# Reshaping an antibody Fv against ArsD

ArsD is a bacterial protein known as a transcriptional repressor of the arsenical resistance operon. The site considered here combined a cysteine-rich loop with a neighbouring, largely helical surface of nonpolar and charged residues.

Target sequence: MKKLTIYDPAMCCPTGVCGTDVDTKLVQLASFLGALDKSVFEVNRYGLTTEPAQYVSNVQVATMLKSEGVDVLPLVFLNDELLFSKDYPTVPTLSSKLGLASFSLFNK

Starting Fv: VH: EVQLVESGGGLVQPGRSLRLSCTASGFTSSDDYNSWVRQAPGKGLEWVAEILKNRHSIHTEYAESVKGRFTISRDDSKSIVYLQMNSLRTEDTALYYCTRMYYGFGDDDSGHFYEVEVWGKGTTVTVSS VL: DIQMTQSPSSVSASVGDRVTITCRASQSVSYGLNWYQQKPGKAPKLLIYAASYLASGVPSRFSGSGSGTDFTLTISSLQPEDFASYFCQQRYTPPRTFGGGTKVEME

Folding the sequences together gives this model.
Amino acid sequence: MKKLTIYDPAMCCPTGVCGTDVDTKLVQLASFLGALDKSVFEVNRYGLTTEPAQYVSNVQVATMLKSEGVDVLPLVFLNDELLFSKDYPTVPTLSSKLGLASFSLFNK
Amino acid sequence: EVQLVESGGGLVQPGRSLRLSCTASGFTSSDDYNSWVRQAPGKGLEWVAEILKNRHSIHTEYAESVKGRFTISRDDSKSIVYLQMNSLRTEDTALYYCTRMYYGFGDDDSGHFYEVEVWGKGTTVTVSS
Amino acid sequence: DIQMTQSPSSVSASVGDRVTITCRASQSVSYGLNWYQQKPGKAPKLLIYAASYLASGVPSRFSGSGSGTDFTLTISSLQPEDFASYFCQQRYTPPRTFGGGTKVEME
């Protein structure tokens, strides 16, 4: 089981997909995360305003927040390895880092 | 030390408009979360509107009672948040507070952080015939 | 919309008393709950954020607990400056609804 963990910046709701003015990039990311095979991936997504304990208890996250501030968010981990910081990845980029692009290329 | 000052309140007739301003002092610029909260005389608190801006997005949200009539906006170059209130009704009569939220970080090496939320003193809006 | 039901609406207490205020959400708000103190003629002041975290400068006699739908603010030993109104607010999703408030007054 691969653990994909996302530490989001402050957002209007847990996914940032709220109201009528929704960021398309966030919609695409939420859709991709929801479609991941749950037998292969465990997806954890934390919001700064609602789950601050998760940010404090992860020493790497807490250290980066102290040294760089909230602008370091989002932080995206695969297991314990930091994959992305500061900006959300595109779906193709994230898919490649999860090993799905190699799998997808094999299946084409 | 950090202060928010509301202005633009007053007495107006139903159906008219007002624009409230929330000016920050003592801040560095670029806060991510701003809201308006109102309190009718002798009543509790009512969340009115918010604007959340971070590096990735800008979102606005409104209470159902004001949706379509009120617009929140911000001008980062002036450190001002606005509430445009159109088609005012008597039930909009209240003391209007602006708020701003940001994160601070403690002195310890654990990366401890805390939420800071600042409120202004409020500006009074009275909607009456 | 998530309704926030706060109880009691008022409590009479003496200095030194333990005071407990509860807030119930109509649906889960996870840990997304703040507590505020408001004294007459003043703006509200943040006491507790994310259910249990003390805001800067808030005395340790204040504590918050709970998650999901049921939340508690506790003042372990009431001080003269703690006579005020207290409000909860859910911060999980818009609209960011407040509870009806609890007035803590001198017995």

Every structure and binding outcome described here was computed, not measured. Binder residues are marked VH or VL, and unmarked residues belong to ArsD. Numbering is sequential along each chain and follows no antibody scheme.

In the starting model, VH CDR-H3 lay against L48, V56, L65 and V70, VH CDR-H2 reached D71 and K86, and VL CDR-L3 met the loop around C12. Each round made substitutions in the parent, meaning the best design up to that point.

## Round 1: VH L52->K, VH G111->M and VL R96->K

VH L52 rested on M11, VH G111 grazed A62 and K66, and VL R96 lay against C12, hydrogen bonding to its backbone. With these substitutions, predicted affinity stayed about where it was, and the parent was kept.

VH K52 still touched M11 and VH M111 settled on A62, while VL K96 made no lasting contact. Gains and losses may have cancelled out.

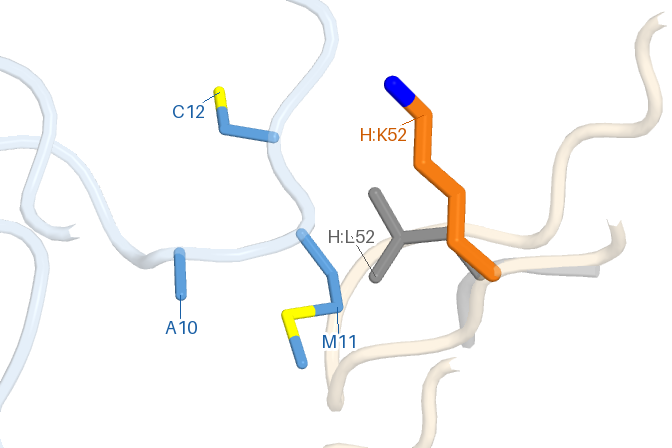
VH L52->K beside A10, M11 and C12, with the old side chain gray, the new one orange and target residues blue. These views use one predicted model apiece and draw its polar contacts as dashes; the text follows the consensus of the predictions, so the two can differ.

## Round 2: VH R55->K, VH H112->F and VL Y53->F

VH R55 hydrogen bonded to the backbones of D71 and K86 and formed a salt bridge with D87. VH H112 had no consistent partner, while VL Y53 touched P52 and A53 and bonded to the latter's backbone. The variant was predicted to outperform the parent as a binder, and all three substitutions were carried forward.

VH K55 kept the backbone bonds without the salt bridge, VL F53 retained only P52, and VH F112 nestled against V56, A62 and K66. Added nonpolar burial was a plausible benefit, but this round could not apportion credit.

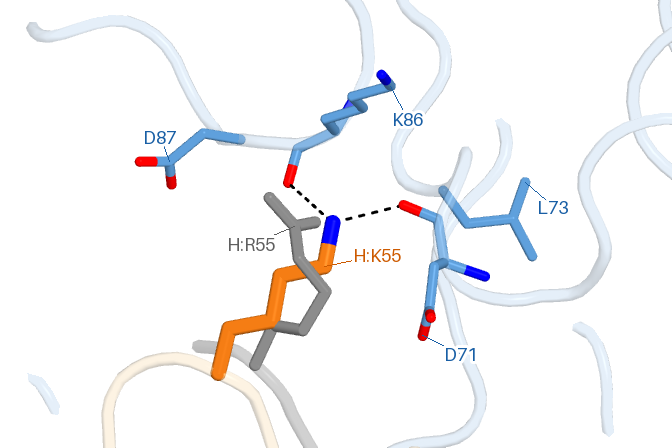
VH R55->K with D71, L73, K86 and D87.

## Round 3: VH F112->H

This reversion replaced the ring lying on V56, A62 and K66. The variant was predicted to be about as good a binder as the parent, so VH F112 stayed.

The more polar histidine again found no stable contact. The phenylalanine's packing therefore seemed insufficient on its own to explain the previous gain.

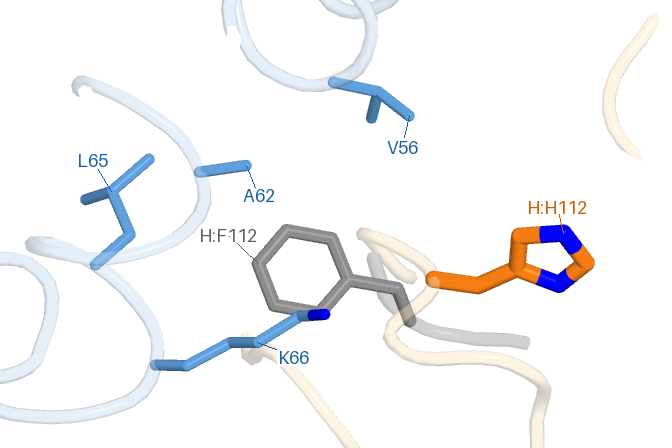
VH F112->H near V56, A62, L65 and K66.

## Round 4: VH D31->M, VH L52->Y and VL Y92->H

VH D31 touched V70 and sat near the likewise negative D71. VH L52 contacted M11, and VL Y92 spanned P14 and T50. The substitutions left computed affinity essentially as it was and were not adopted.

The Fv shifted on the target. VH Y52 added a hydrogen bond to the M11 backbone, while VH Y33 lost its own. VH M31 had no settled contact, and VL H92 kept only T50. Any relief from charge repulsion may have been offset by lost packing.

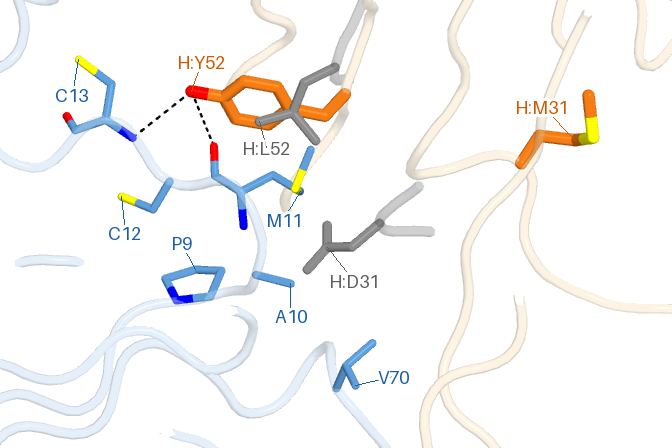
VH L52->Y and VH D31->M beside the P9 to C13 stretch and V70.

## Round 5: VH F105->G

In the parent, VH F105 covered a hydrophobic patch formed by L48, L65 and V70. Bearing glycine there, the Fv was predicted to bind less strongly, and the parent stood.

VH G105 no longer engaged the target. VH Y103 picked up V70 and VH F113 picked up L65, but these neighbours apparently could not replace the missing ring.

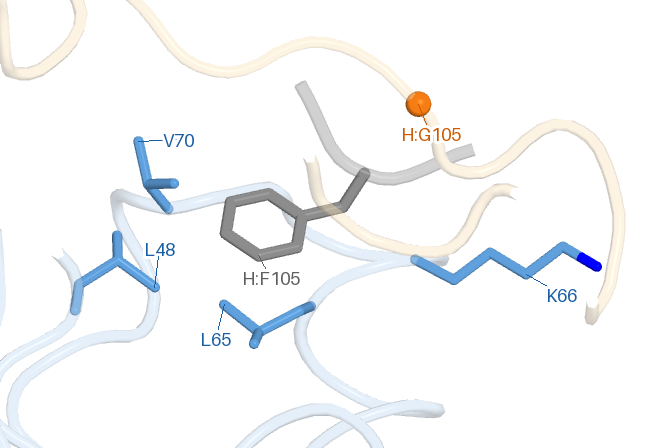
VH F105->G with L48, L65, K66 and V70.

## Round 6: VL R96->P

VL R96 leaned on C12 and hydrogen bonded to its backbone. Under this substitution, predicted affinity moved sharply downward, and the arginine was retained.

The complex could not be modelled reliably, so there were no new contacts to interpret. Lysine had lost the C12 contacts in round 1 without a net penalty, albeit alongside other changes. Proline may therefore have done additional harm by constraining CDR-L3 or removing its positive charge.

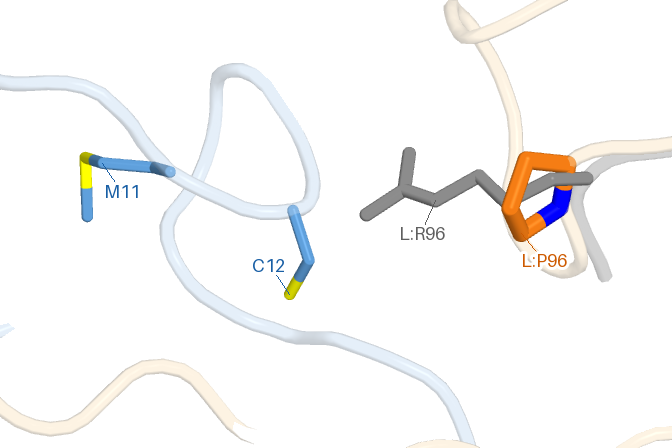
VL R96->P next to M11 and C12.

## Round 7: VL P94->I

VL P94 sat against C12. With isoleucine in its place, predicted affinity rose, and the variant became the parent.

VL I94 formed a backbone-to-backbone hydrogen bond with C12, which also gained a contact with VH E61. Proline lacks a backbone NH and restricts loop geometry, so the benefit may have come from freeing the main chain more than from isoleucine's side chain.

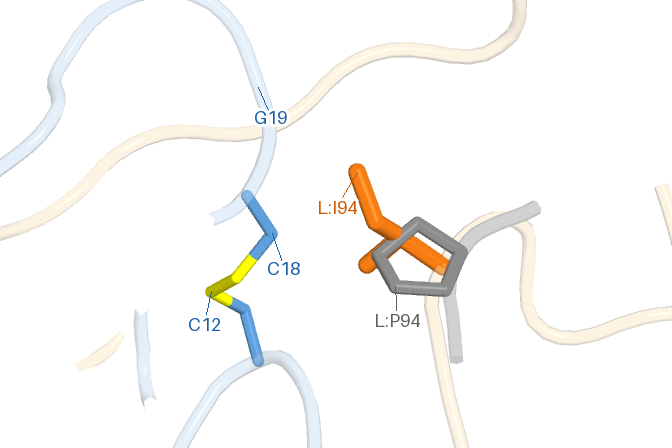
VL P94->I with C12, C18 and G19.

## Round 8: VL R91->N

VL R91 only brushed T49 and T50. Once it was replaced, the parent was predicted to be the better binder by a wide margin and was kept.

VL N91 brushed the same residues, so its own contacts did not explain the drop. Elsewhere, VH Y103 lost its hold on T49 and VH F105 left V70, suggesting that the arginine helped position CDR-H3.

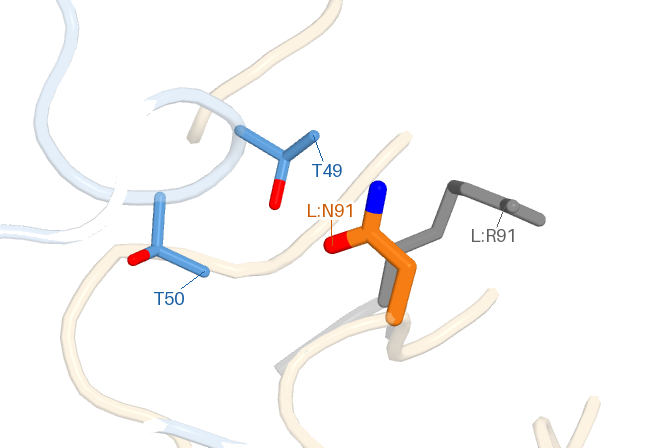
VL R91->N near T49 and T50.

## Round 9: VH K55->I, VH D107->E and VL Y92->N

VH K55 bonded to the D71 and K86 backbones, VH D107 skimmed K66, and VL Y92 rested on P14 and T50. The variant was modelled as a far worse binder than the parent and was dropped.

VH I55 still touched D71 and K86, but its hydrocarbon side chain could not donate hydrogen bonds. VH E107 had no regular partner, and VL N92 lost P14. The missing bonds were a likely cause, though no substitution was isolated.

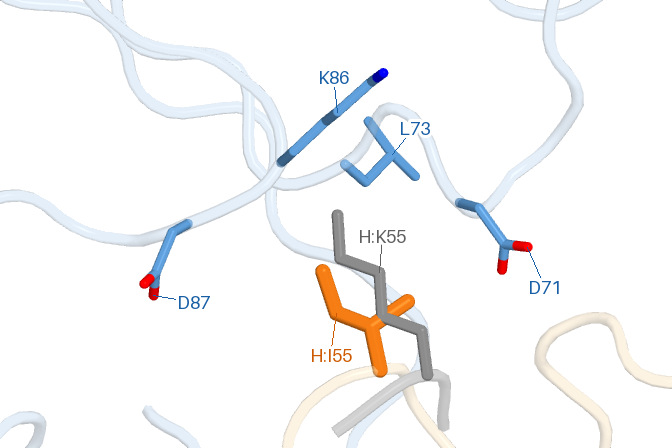
VH K55->I among D71, L73, K86 and D87.

## Round 10: VH L52->F

VH L52 lay against M11. Substituting phenylalanine weakened predicted affinity, so the leucine remained.

VH F52 reached both A10 and M11, yet the bond between VL I94 and C12 disappeared. The ring may have nudged the target loop away from that bond. The similarly bulky tyrosine had been tolerated in round 4, but with other substitutions and before that bond existed.

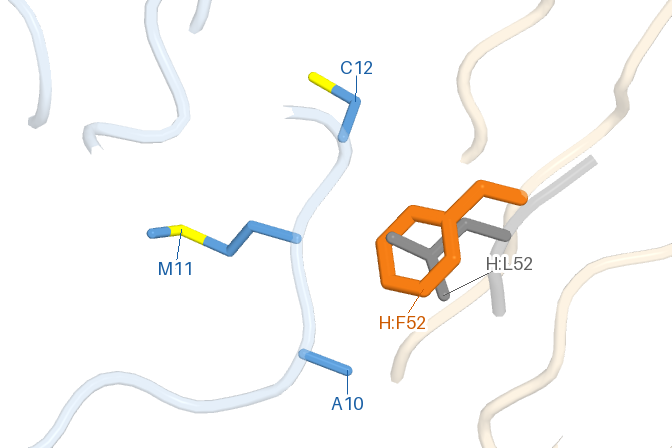
VH L52->F beside A10, M11 and C12.

## Round 11: VH K55->R, VH Y103->F and VL R96->Y

VH K55 held the D71 and K86 backbones, VH Y103 touched L48 and hydrogen bonded to T49, and VL R96 engaged C12. Bearing these substitutions, the Fv was expected to bind much less strongly, and the parent was retained.

No dependable binding arrangement emerged. As in round 6, VL R96 had given way to an uncharged residue, which made it a suspect. Removing the VH Y103 hydroxyl or replacing VH K55 could also have contributed.

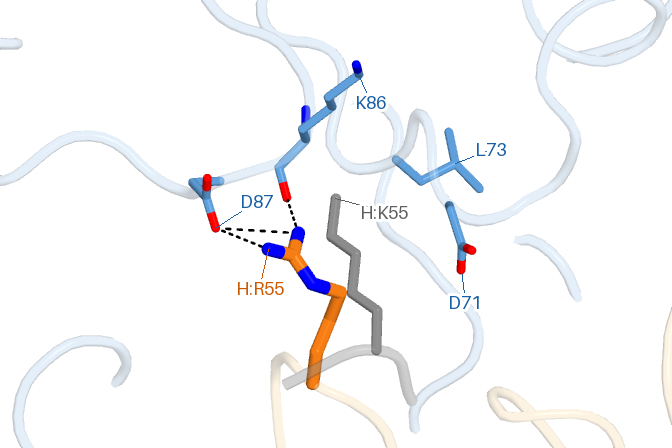
VH K55->R with D71, L73, K86 and D87.

## Round 12: VH F105->H

VH F105 occupied the L48, L65 and V70 patch. With histidine there, computed affinity moved downward, and the phenylalanine stayed.

VH H105 lay against K66 instead, and VH Y103 lost its hydrogen bond to T49. Together with the glycine result, this suggested that the patch needed hydrophobic bulk, which a smaller, polar ring supplied poorly.

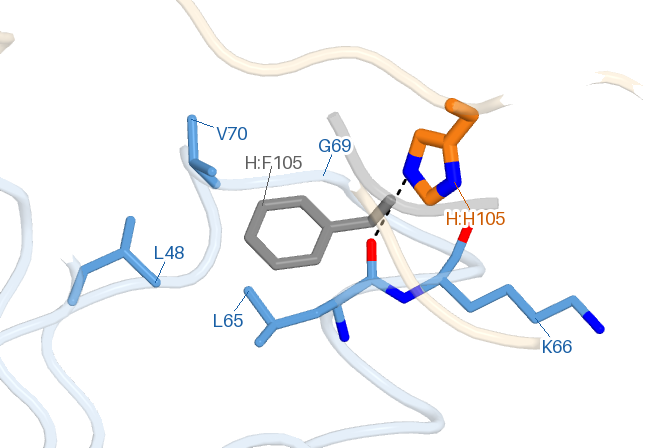
VH F105->H near L48, L65, K66, G69 and V70.

## Round 13: VH D31->N and VH I58->F

VH D31 touched V70 with its negative charge close to D71, while VH I58 had no persistent target contact. With this pair of substitutions, predicted affinity rose, and both entered the parent.

VH N31 kept V70, reached A10 and hydrogen bonded to its backbone. Its neighbour VH S30 gained a hydrogen bond to D71. Swapping a carboxylate for a similarly sized amide probably removed repulsion while adding a donor, which methionine had not offered in round 4. VH F58 stayed off the target, though an indirect contribution could not be excluded.

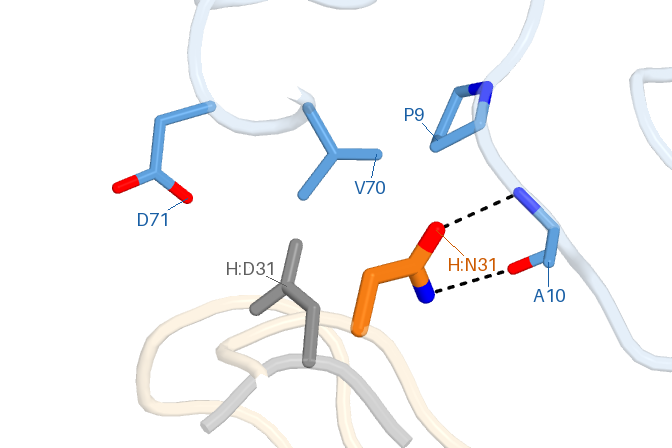
VH D31->N with P9, A10, V70 and D71.

## Round 14: VL I94->P

This reversion replaced the residue whose backbone bonded to that of C12. The variant was predicted to roughly match the parent as a binder, and VL I94 was kept.

VL P94 rested on C12 again, and VH H59 lost its bonds to the C18 and D21 backbones. The contacts did not explain why this cost so little. The advantage seen in round 7 may have depended on the surrounding sequence.

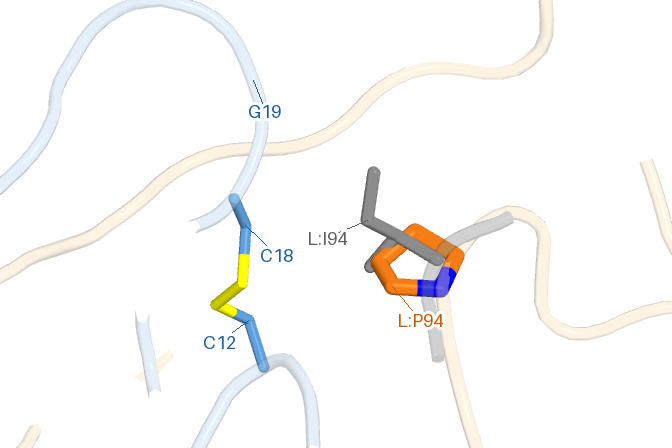
VL I94->P beside C12, C18 and G19.

## Round 15: VH K55->R, VH G106->S and VL Y31->N

VH K55 now bonded to the backbones of D71, L73 and K86. VH G106 grazed K66, and VL Y31 shared a main-chain hydrogen bond with T50. The substitutions greatly weakened predicted affinity and were discarded.

VH R55 kept L73 and K86 but lost D71, VH S106 still only grazed K66, and VL N31 lost the T50 bond. VH F105 also slipped off L48 and V70, perhaps because the adjacent glycine had allowed a loop shape that serine disfavoured. The individual effects could not be separated.

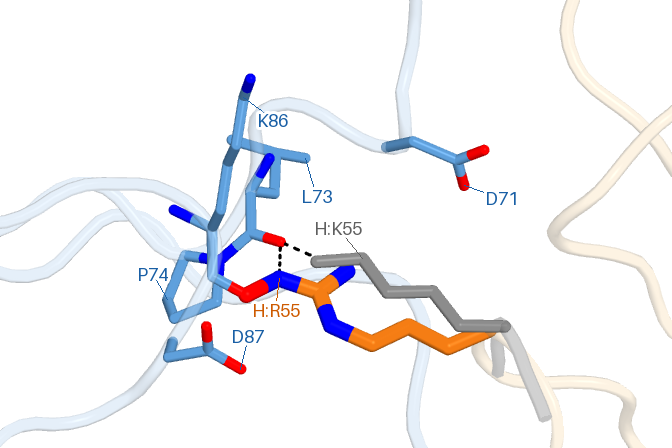
VH K55->R among D71, L73, P74, K86 and D87.

## The resulting design

The best design came from round 13 and was predicted to bind far better than the starting Fv. It carried VH D31->N, VH R55->K, VH I58->F, VH H112->F, VL Y53->F and VL P94->I.

Final sequence: VH: EVQLVESGGGLVQPGRSLRLSCTASGFTSSNDYNSWVRQAPGKGLEWVAEILKNKHSFHTEYAESVKGRFTISRDDSKSIVYLQMNSLRTEDTALYYCTRMYYGFGDDDSGFFYEVEVWGKGTTVTVSS VL: DIQMTQSPSSVSASVGDRVTITCRASQSVSYGLNWYQQKPGKAPKLLIYAASFLASGVPSRFSGSGSGTDFTLTISSLQPEDFASYFCQQRYTIPRTFGGGTKVEME

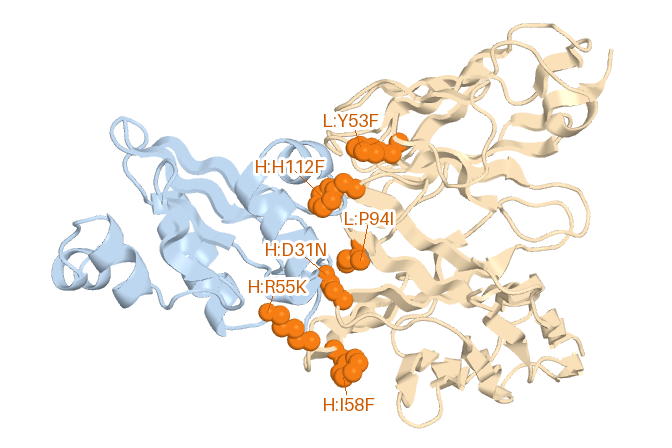
The final complex, with ArsD pale blue, the Fv pale orange and side chains that differ from the start as orange spheres.

## What ArsD wanted from a binder

On the helical surface, the predictions favoured a large hydrophobic side chain, VH F105, over L48, L65 and V70, with VH Y103 and VH F113 also covering L48. Phenylalanine and histidine served about equally at VH position 112.

Near D71, they favoured hydrogen bond donors without negative charge, namely VH N31 and VH K55, although both were judged only in combined substitutions. At the cysteine-rich loop, they favoured leucine over phenylalanine at VH position 52 and probably a long, positive side chain at VL position 96. VL I94 helped in one background but was dispensable in another.

The clearest changes to avoid for predicted binding were glycine or histidine at VH position 105, proline at VL position 96 and asparagine at VL position 91, where an arginine mattered greatly despite scarcely touching the target.